# Nanobody side chains against Killer protein

The target is Killer protein, from bacteria.

Target sequence: MIKSFKHKGLRKFFETGSVSGIQPGHKQKLRIRLIALDTATCIEDMNTPGWRLHSLKGDRQGLWAIDVNRNWRIVFEFKDGNAYIVDYEDYH

Starting nanobody sequence: QLQLVESGGGLVQAGGSMRLSCAASGSVSRYAVGWHRQAPGKQRELVAAILKGITRYDDSVKGRFTISRDNTKNTVYLQMNSLKVEDTAVYYCARSGDSSTEEDYWGQGTQVTVSS

Backbone model:
């Protein structure tokens, strides 16, 4: 289950459906990825072709990322079937 | 290019049941597959999703709709029970893309009309 968000606009979208704090064109991709993350019981549940699940390195060690598109990603901590500090960022 | 073809839509009375099929020209295993709907004058919204046997439903259809997948036929189903007039919409199947630079694949849609 998703237990916390870092990104306030993404939290509002997940909780209410409001797109005011996200890129509106990402709505459908974010919806599916957040549902998968909220439902996941292990990190391998996020390993879907095209999402490029990977762990982050360096000062972000301990975080996971999946792609939304070529420019945007969802970043999260995953521990014991729960997701924490879920964030949404442009990484290019 | 993966093709998705929805079928099984049509006219049904309120309280009735209908099963939609989404036939894929390639694999749907290991991918996120969703059923979406667009009612007249509304935005397209996710109704149900399946990923690796995990299922999730919109609250408006929870307990009435069931998403399932047959990987041997590359087909995803939406079983719709206890249909309401509010369920009237065009229903679309979508599968997640193969890479971050590729868009998700969408079918052309199938009309579901629930009459009172």
């Amino acid at each position: 289950m998703i237990k916390s968000f870092k990104h306030k606009g993404l939290r509002k979208f997940f909780e209410t459906g409001s797109v005011s704090g996200i890129q509106p064109g990402h709505k459908q991709k974010l919806r599916i990825r957040l549902i998968a993350l909220d439902t996941a019981t292990c990190i391998e549940d996020m390993n879907t072709p095209g999402w490029r699940l990977h762990s982050l390195k360096g000062d972000r060690q301990g975080l996971w990322a999946i792609d939304v598109n070529r420019n945007w990603r969802i970043v999260f901590e995953f521990k014991d079937g729960n997701a924490y500090i879920v964030d949404y960022e442009d990484y290019h | 290019q993966l093709q998705l073809v929805e079928s099984g839509g049509g006219l049904v009375q309120a309280g009735g049941s209908m099963r939609l099929s989404c036939a894929a020209s390639g694999s749907v295993s290991r991918y996120a597959v969703g059923w979406h709907r667009q009612a007249p004058g509304k935005q397209r919204e996710l109704v149900a999703a399946i990923l690796k046997g995990i299922t999730r439903y919109d609250d408006s259809v929870k307990g009435r709709f069931t998403i399932s997948r047959d990987n041997t036929k590359n087909t995803v189903y939406l079983q719709m029970n206890s249909l309401k007039v509010e369920d009237t919409a065009v229903y679309y199947c979508a599968r997640s893309g193969d890479s971050s630079t590729e868009e998700d694949y969408w079918g052309q849609g199938t009309q579901v009309t629930v009459s009172s």

Nothing here is measured at the bench; every structure and every effect on binding is a model's prediction.

## CDR1 and CDR3 beside target Lys29, Pro49 and Gly50

Q: With the starting nanobody as parent, are G97L, E103Y and D104V good or bad for binding?

A: Bad, the model predicts. The parent's Glu103 forms a salt bridge with target Lys29, Asp104 rests against that lysine, and Gly97 grazes target Pro49 and Gly50. Removing negative charge beside a lysine is a plausible cost, but the mutant has no reliable pose to confirm it.

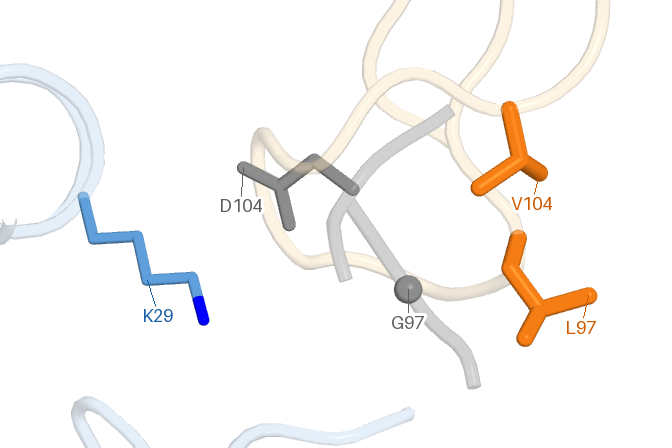
G97L and D104V near target Lys29, with old side chains gray, new ones orange and target residues blue. The close-ups each come from a single predicted structure, whose polar contacts are dashed; the discussion ignores those that don't recur across predictions.

Q: Before Y31L, G97R and D98Y go on an order sheet, do they hurt binding?

A: Yes, predicted binding suffers. The parent's Tyr31 lies against target Pro49, and Asp98 shares a backbone hydrogen bond with target Gly50. Aromatic rings pack well on proline, and arginine needs far more room than glycine, but the mutant's placement is too uncertain to blame either swap.

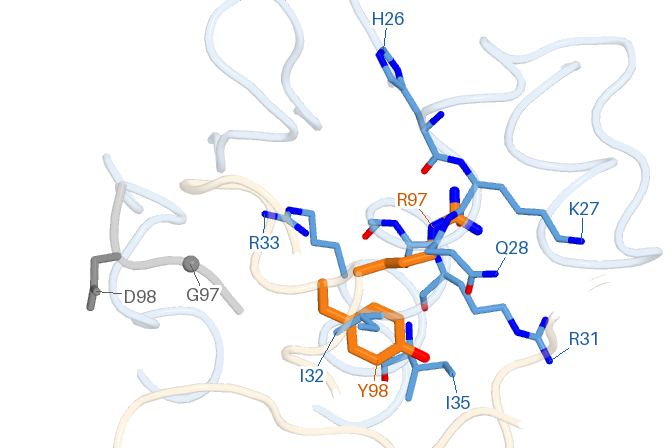
D98Y and G97R overlaid on the parent's pose, with target residues including Lys29, Ile32 and Arg33.

Q: Do R30I, A32V and G97P reduce the binder's affinity?

A: No, they raise predicted affinity, and this mutant becomes the parent. Binder Ile30 meets target Pro49 as arginine did. Ala32 touched target Trp51, whereas Val32 reaches target Ile32, a suitable nonpolar partner. Pro97 still only brushes the target but may stiffen CDR3. No swap can be credited alone. The gain comes despite the binder losing hydrogen bonds to target Gln28 and Glu44 and a salt bridge to target Lys27.

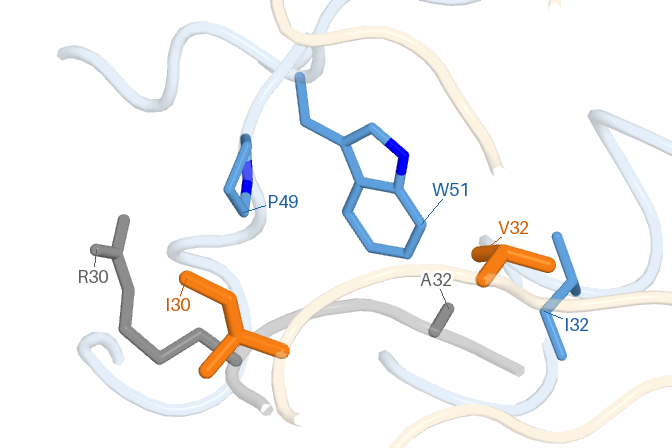
A32V and R30I with target Ile32, Pro49 and Trp51.

Q: Would I30F, L51T and P97Y be a gain or a loss?

A: A large predicted loss. The parent's Leu51 leans on target Trp51, and threonine offers that ring less nonpolar surface. The other swaps put bulky rings near target Pro49, where binder Ile30 and Pro97 sat. Lost packing or crowding could be responsible, though the model cannot place the mutant with confidence.

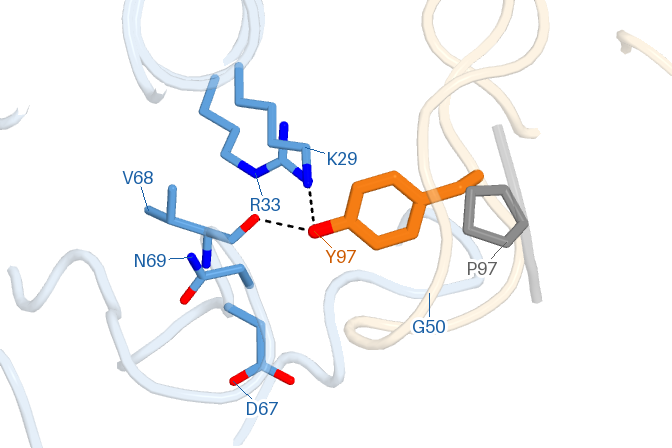
P97Y with target residues including Lys29, Arg33 and Gly50.

## The CDRs along the target helix and the Asp67 strand

Q: What would you expect I30V, Y31F and I54V to do to binding strength?

A: Weaken it greatly, by the model's estimate. The parent's Ile30 and Tyr31 contact target Pro49, while Ile54 in CDR2 sits on target helix residues Ile35 and Ala36. Each swap removes only a methyl or hydroxyl group, yet no dependable pose emerges. The contacts do not explain so large a drop.

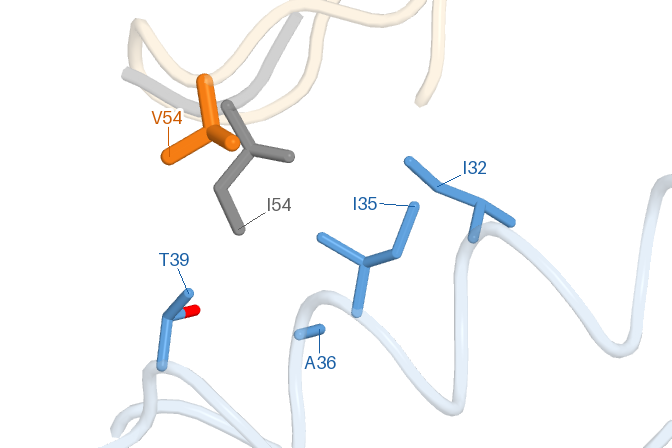
I54V overlaid on the parent's pose, with target Ile32, Ile35, Ala36 and Thr39.

Q: How would binding shift if the binder took on K52D, I54F and S100Y?

A: It is predicted to weaken sharply. The parent's small Ser100 hydrogen-bonds to target Asp67 and fits against target Asn69, where tyrosine may be too large. Binder Asp52 could be repelled by target Glu44, which Lys52 grazed, and Phe54 adds bulk at the helix. Without a trustworthy pose, these remain guesses.

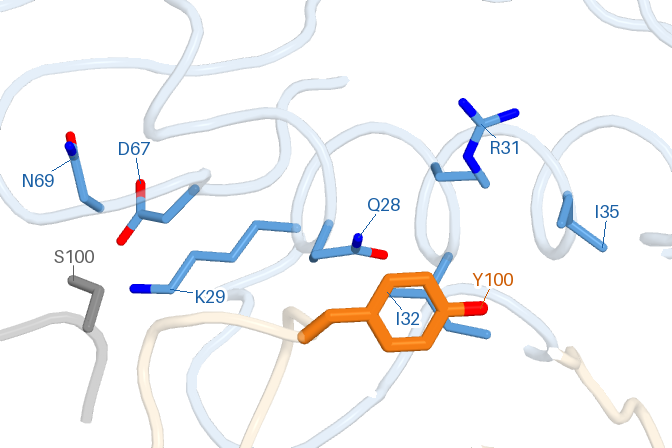
S100Y overlaid on the parent's pose, with target residues including Asp67 and Asn69.

Q: Good or bad for binding: Y31V, L51T and S100D?

A: Very bad, in the prediction. The swaps shrink the binder side chains that cover target Pro49 and Trp51, and replace the serine bonded to target Asp67 with another acid. Poorer packing and charge repulsion are reasonable suspects, although the mutant's position on the target is unresolved.

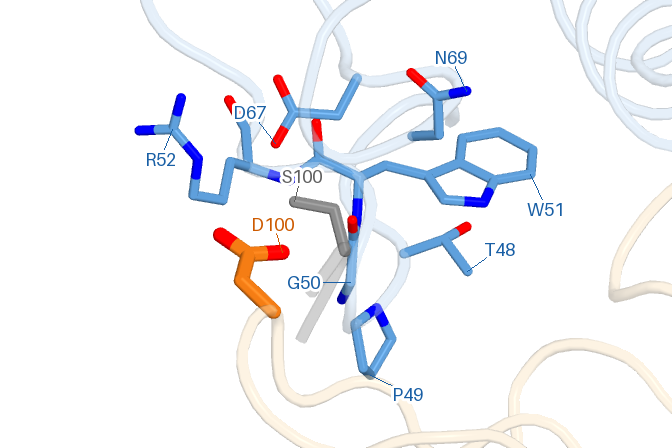
S100D overlaid on the parent's pose, with target residues including Trp51, Asp67 and Asn69.

Q: Before anyone orders I30N, I54F and P97G, do they hurt binding?

A: Yes, predicted binding suffers badly. A polar side chain replaces the isoleucine on target Pro49, a ring replaces the one on target Ile35 and Ala36, and CDR3 loses its proline. I54F has now appeared in two much weaker mutants, but both carry other swaps and neither docks convincingly.

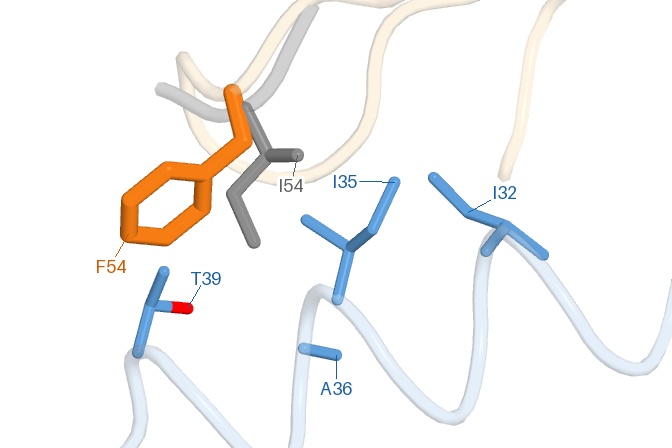
I54F overlaid on the parent's pose, with target Ile32, Ile35, Ala36 and Thr39.

Q: Do I54R, D98M and S100Q reduce affinity?

A: Yes, computed affinity falls. Arginine brings charge to the binder position facing nonpolar target Ile35 and Ala36. Glutamine may be too long to reproduce serine's bond to target Asp67. Binder Asp98 holds target Gly50 through its backbone, so methionine's effect is harder to judge, particularly as no reliable pose is found.

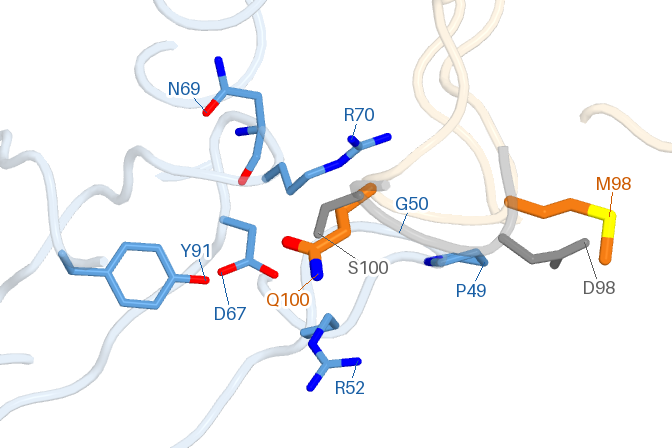
S100Q and D98M with target residues including Gly50, Asp67, Asn69 and Arg70.

Q: Would I30R, I54L and R56Y be a gain or a loss?

A: A large predicted gain, and this mutant becomes the parent. Binder Arg56 sat close to the like charge of target Arg31. Tyr56 removes that pairing, keeps contact with target Arg31 and Ile35, and adds target Ile32. Leu54 retains target Ile35 and Ala36 and extends to Thr39, while the restored Arg30 still meets target Pro49. Less repulsion and fuller coverage of the helix probably help, though the swaps are not tested separately.

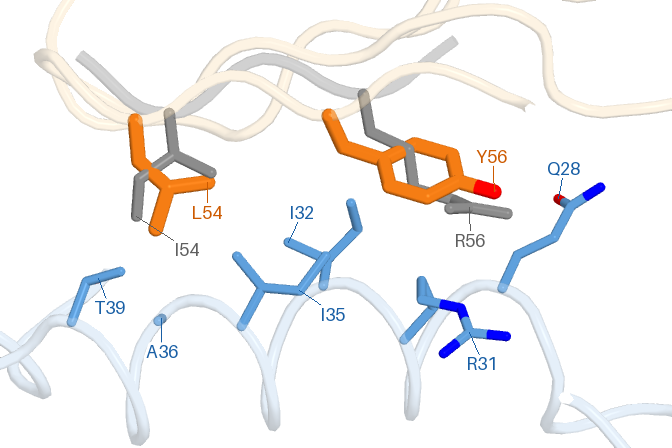
I54L and R56Y with target residues including Arg31, Ile32, Ile35, Ala36 and Thr39.

Q: What, if anything, should R30M, D98T and S100V do to binding strength?

A: They are expected to weaken it greatly. Binder Met30 keeps contact with target Pro49, and Thr98 keeps the backbone bond to target Gly50. Val100 still lies against target Asp67 and Asn69 but lacks the hydroxyl that bonded to Asp67, making it the likeliest culprit. Next door, binder Thr101 trades packing on target Arg70 for a backbone hydrogen bond.

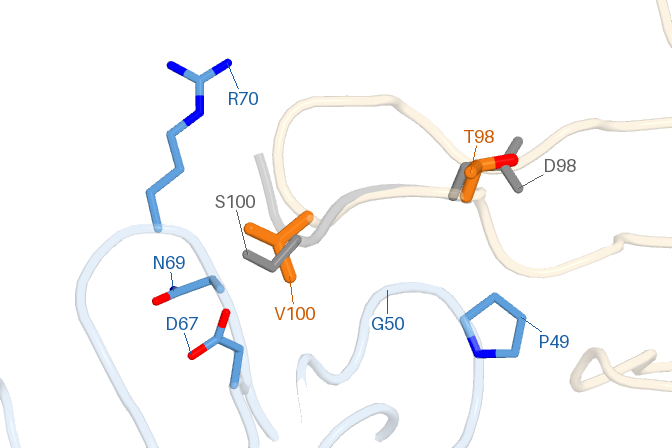
S100V and D98T with target Pro49, Gly50, Asp67, Asn69 and Arg70.

Q: How would binding shift with L54V, P97G and E102D?

A: The model expects it to weaken. The shorter Val54 reaches target Ile35 and Thr39 but loses leucine's contact with target Ala36. Binder Gly97 brushes only target Pro49 and may loosen the loop. Binder position 102 has no stable contact before or after, so suspicion falls on the other swaps.

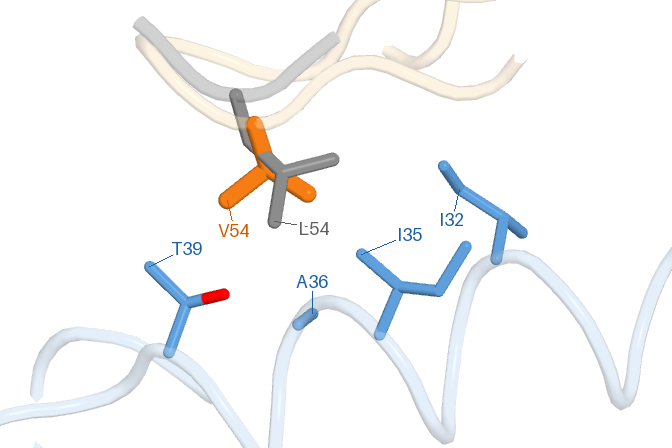
L54V with target Ile32, Ile35, Ala36 and Thr39.

Q: Are L54Y and P97G good or bad for binding?

A: Very bad, as modelled. Binder Tyr54 keeps target Ala36 and Thr39 and gains a hydrogen bond to target Asp45, but gives up leucine's contact with target Ile35. Gly97 skims the target as proline did, and binder Ser100 gains a backbone bond to target Gly50. The new bonds apparently cannot repay lost nonpolar packing, a more flexible CDR3, or both.

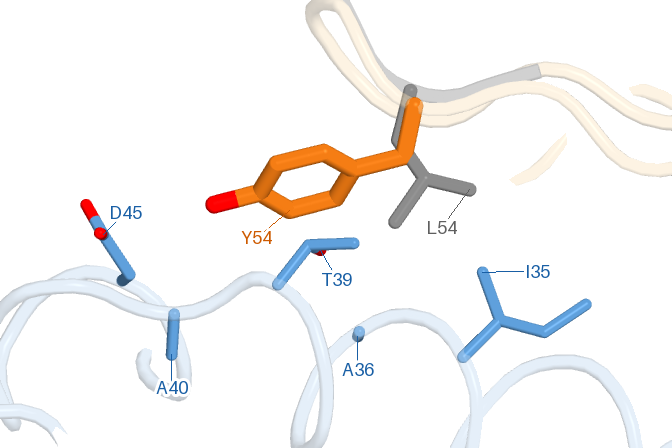
L54Y with target Ile35, Ala36, Thr39, Ala40 and Asp45.

## Target Lys29, Arg33 and Arg70, and the helix face under CDR2

Q: Before S96E and T101M go on order, do they hurt binding?

A: No, they are predicted to help, and both pass into the new parent. Binder Ser96 had no lasting contact, whereas the longer, acidic Glu96 forms a salt bridge with target Arg33 and a hydrogen bond to target Trp51. Met101 lies along target Arg70 as threonine did and adds a backbone hydrogen bond. Elsewhere, binder Val32 gains target Trp51, binder Ala49 meets target Ile32, and binder Asp104 forms a salt bridge with target Lys29. The new charge pairing at 96 is an attractive explanation, but either swap may contribute.

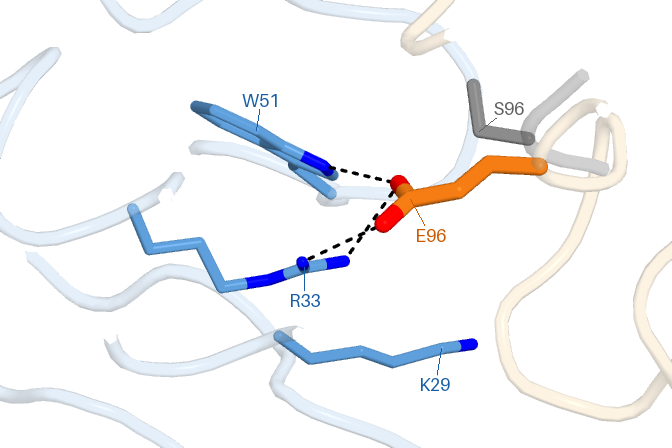
S96E with target Lys29, Arg33 and Trp51.

Q: Do L54T, E96W and M101E reduce affinity?

A: Yes, predicted affinity drops steeply. Binder Trp96 rests on target Lys29 and Ile32 but loses glutamate's bonds to target Arg33 and Trp51. Thr54 retains only target Ile35, and Glu101 lets go of target Arg70 despite their opposite charges. Binder Val32 and Ala49 also lose their packing. A new contact between binder Ser99 and target Arg52 seems small compensation.

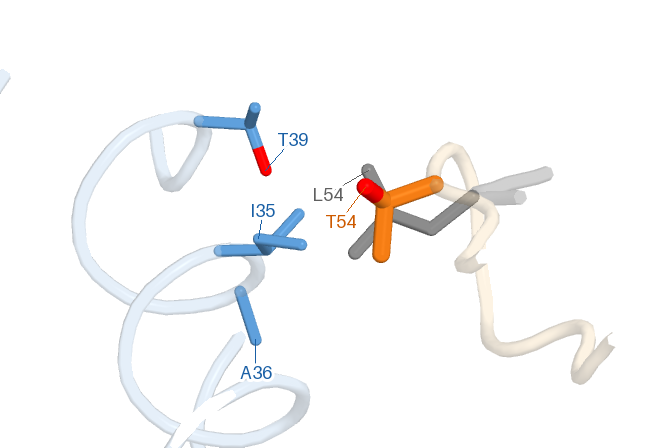
L54T with target Ile35, Ala36 and Thr39.

Q: Would G53D, L54Y and P97G be a gain or a loss?

A: A predicted loss. Binder position 53 makes no steady contact as either glycine or aspartate. Tyr54 again covers target Ala36 and Thr39 while missing Ile35, and Gly97 keeps only proline's faint contacts. L54Y and P97G again occur together, so their costs cannot be separated.

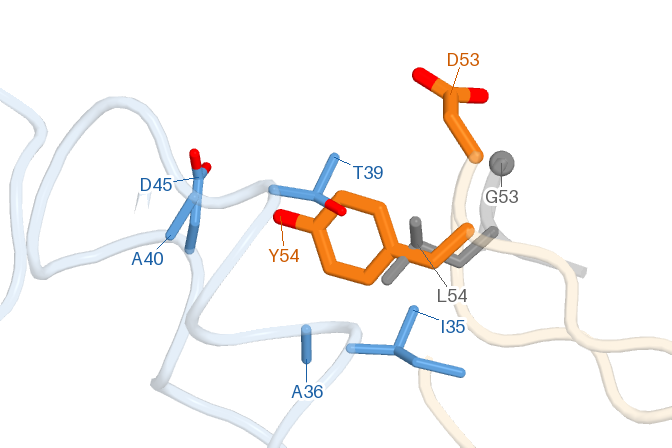
L54Y and G53D with target Ile35, Ala36, Thr39, Ala40 and Asp45.

Q: What would you expect from L54F and E96G?

A: Much weaker predicted binding. Binder Phe54, like tyrosine, touches target Ala36 and Thr39 but not Ile35. Gly96 has no side chain to reach target Arg33 or Trp51, and the salt bridge from binder Asp104 to target Lys29 also disappears. Both lost packing and lost charge pairing probably matter.

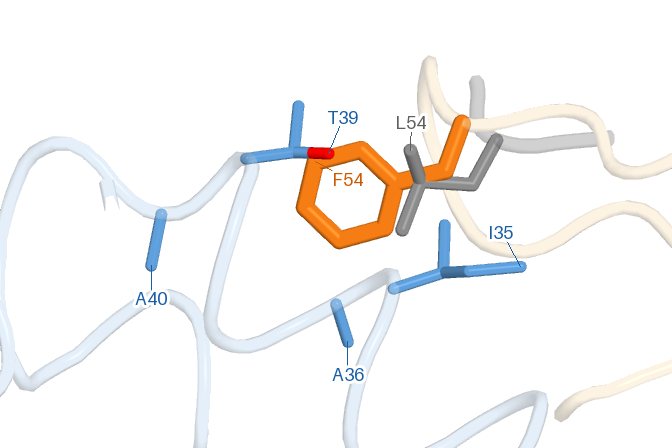
L54F with target Ile35, Ala36, Thr39 and Ala40.

Q: How would binding shift if the binder took on R30N, M101V and D104T?

A: It would likely weaken, according to the model. Binder Asn30 still meets target Pro49, and Val101 preserves the packing and backbone bond with target Arg70. The clearest change is that neutral Thr104 scarcely reaches target Lys29, suggesting that aspartate's salt bridge is worth keeping.

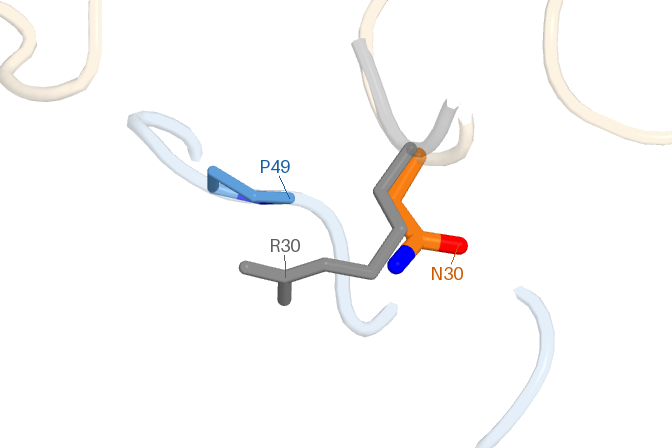
R30N with target Pro49.

## The whole interface

The best design in the series is the parent formed by S96E and T101M. It differs from the start by A32V, I54L, R56Y, S96E, G97P and T101M, and is predicted to bind far better, with a confidently modelled interface.

Final sequence: QLQLVESGGGLVQAGGSMRLSCAASGSVSRYVVGWHRQAPGKQRELVAAILKGLTYYDDSVKGRFTISRDNTKNTVYLQMNSLKVEDTAVYYCAREPDSSMEEDYWGQGTQVTVSS

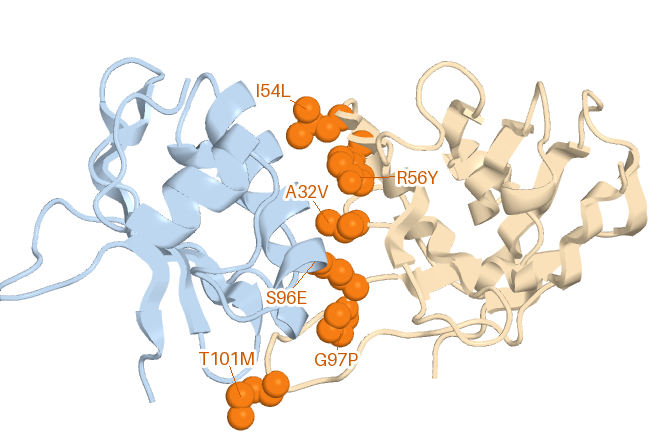
The whole final complex, with the target pale blue, the binder pale orange and side chains that differ from the start as orange spheres.

Every mutant combines swaps, so preferences at single positions are inferences. On the target helix, the predictions favor uncharged packing from CDR2: Leu54 across target Ile35, Ala36 and Thr39, and Tyr56 across target Arg31, Ile32 and Ile35. The binder's nonpolar Val32, Leu46, Ala49 and Leu51 cover target Ile32 and Trp51, while binder Tyr31 rests on target Pro49. Several side chains at binder position 30 can also reach that proline.

In CDR3, the predictions favor acids at 96 and 104, facing target Arg33 and Lys29, and a small hydrogen-bond donor, Ser100, at target Asp67. They also favor keeping Pro97, perhaps for loop shape, along with the backbone bonds from binder Asp98 to target Gly50 and from binder Met101 to target Arg70.

They argue against positive charge beside target Arg31, against smaller, aromatic or charged side chains at binder position 54, and against giving up the binder's Ser100 hydroxyl or its acids at 96 and 104.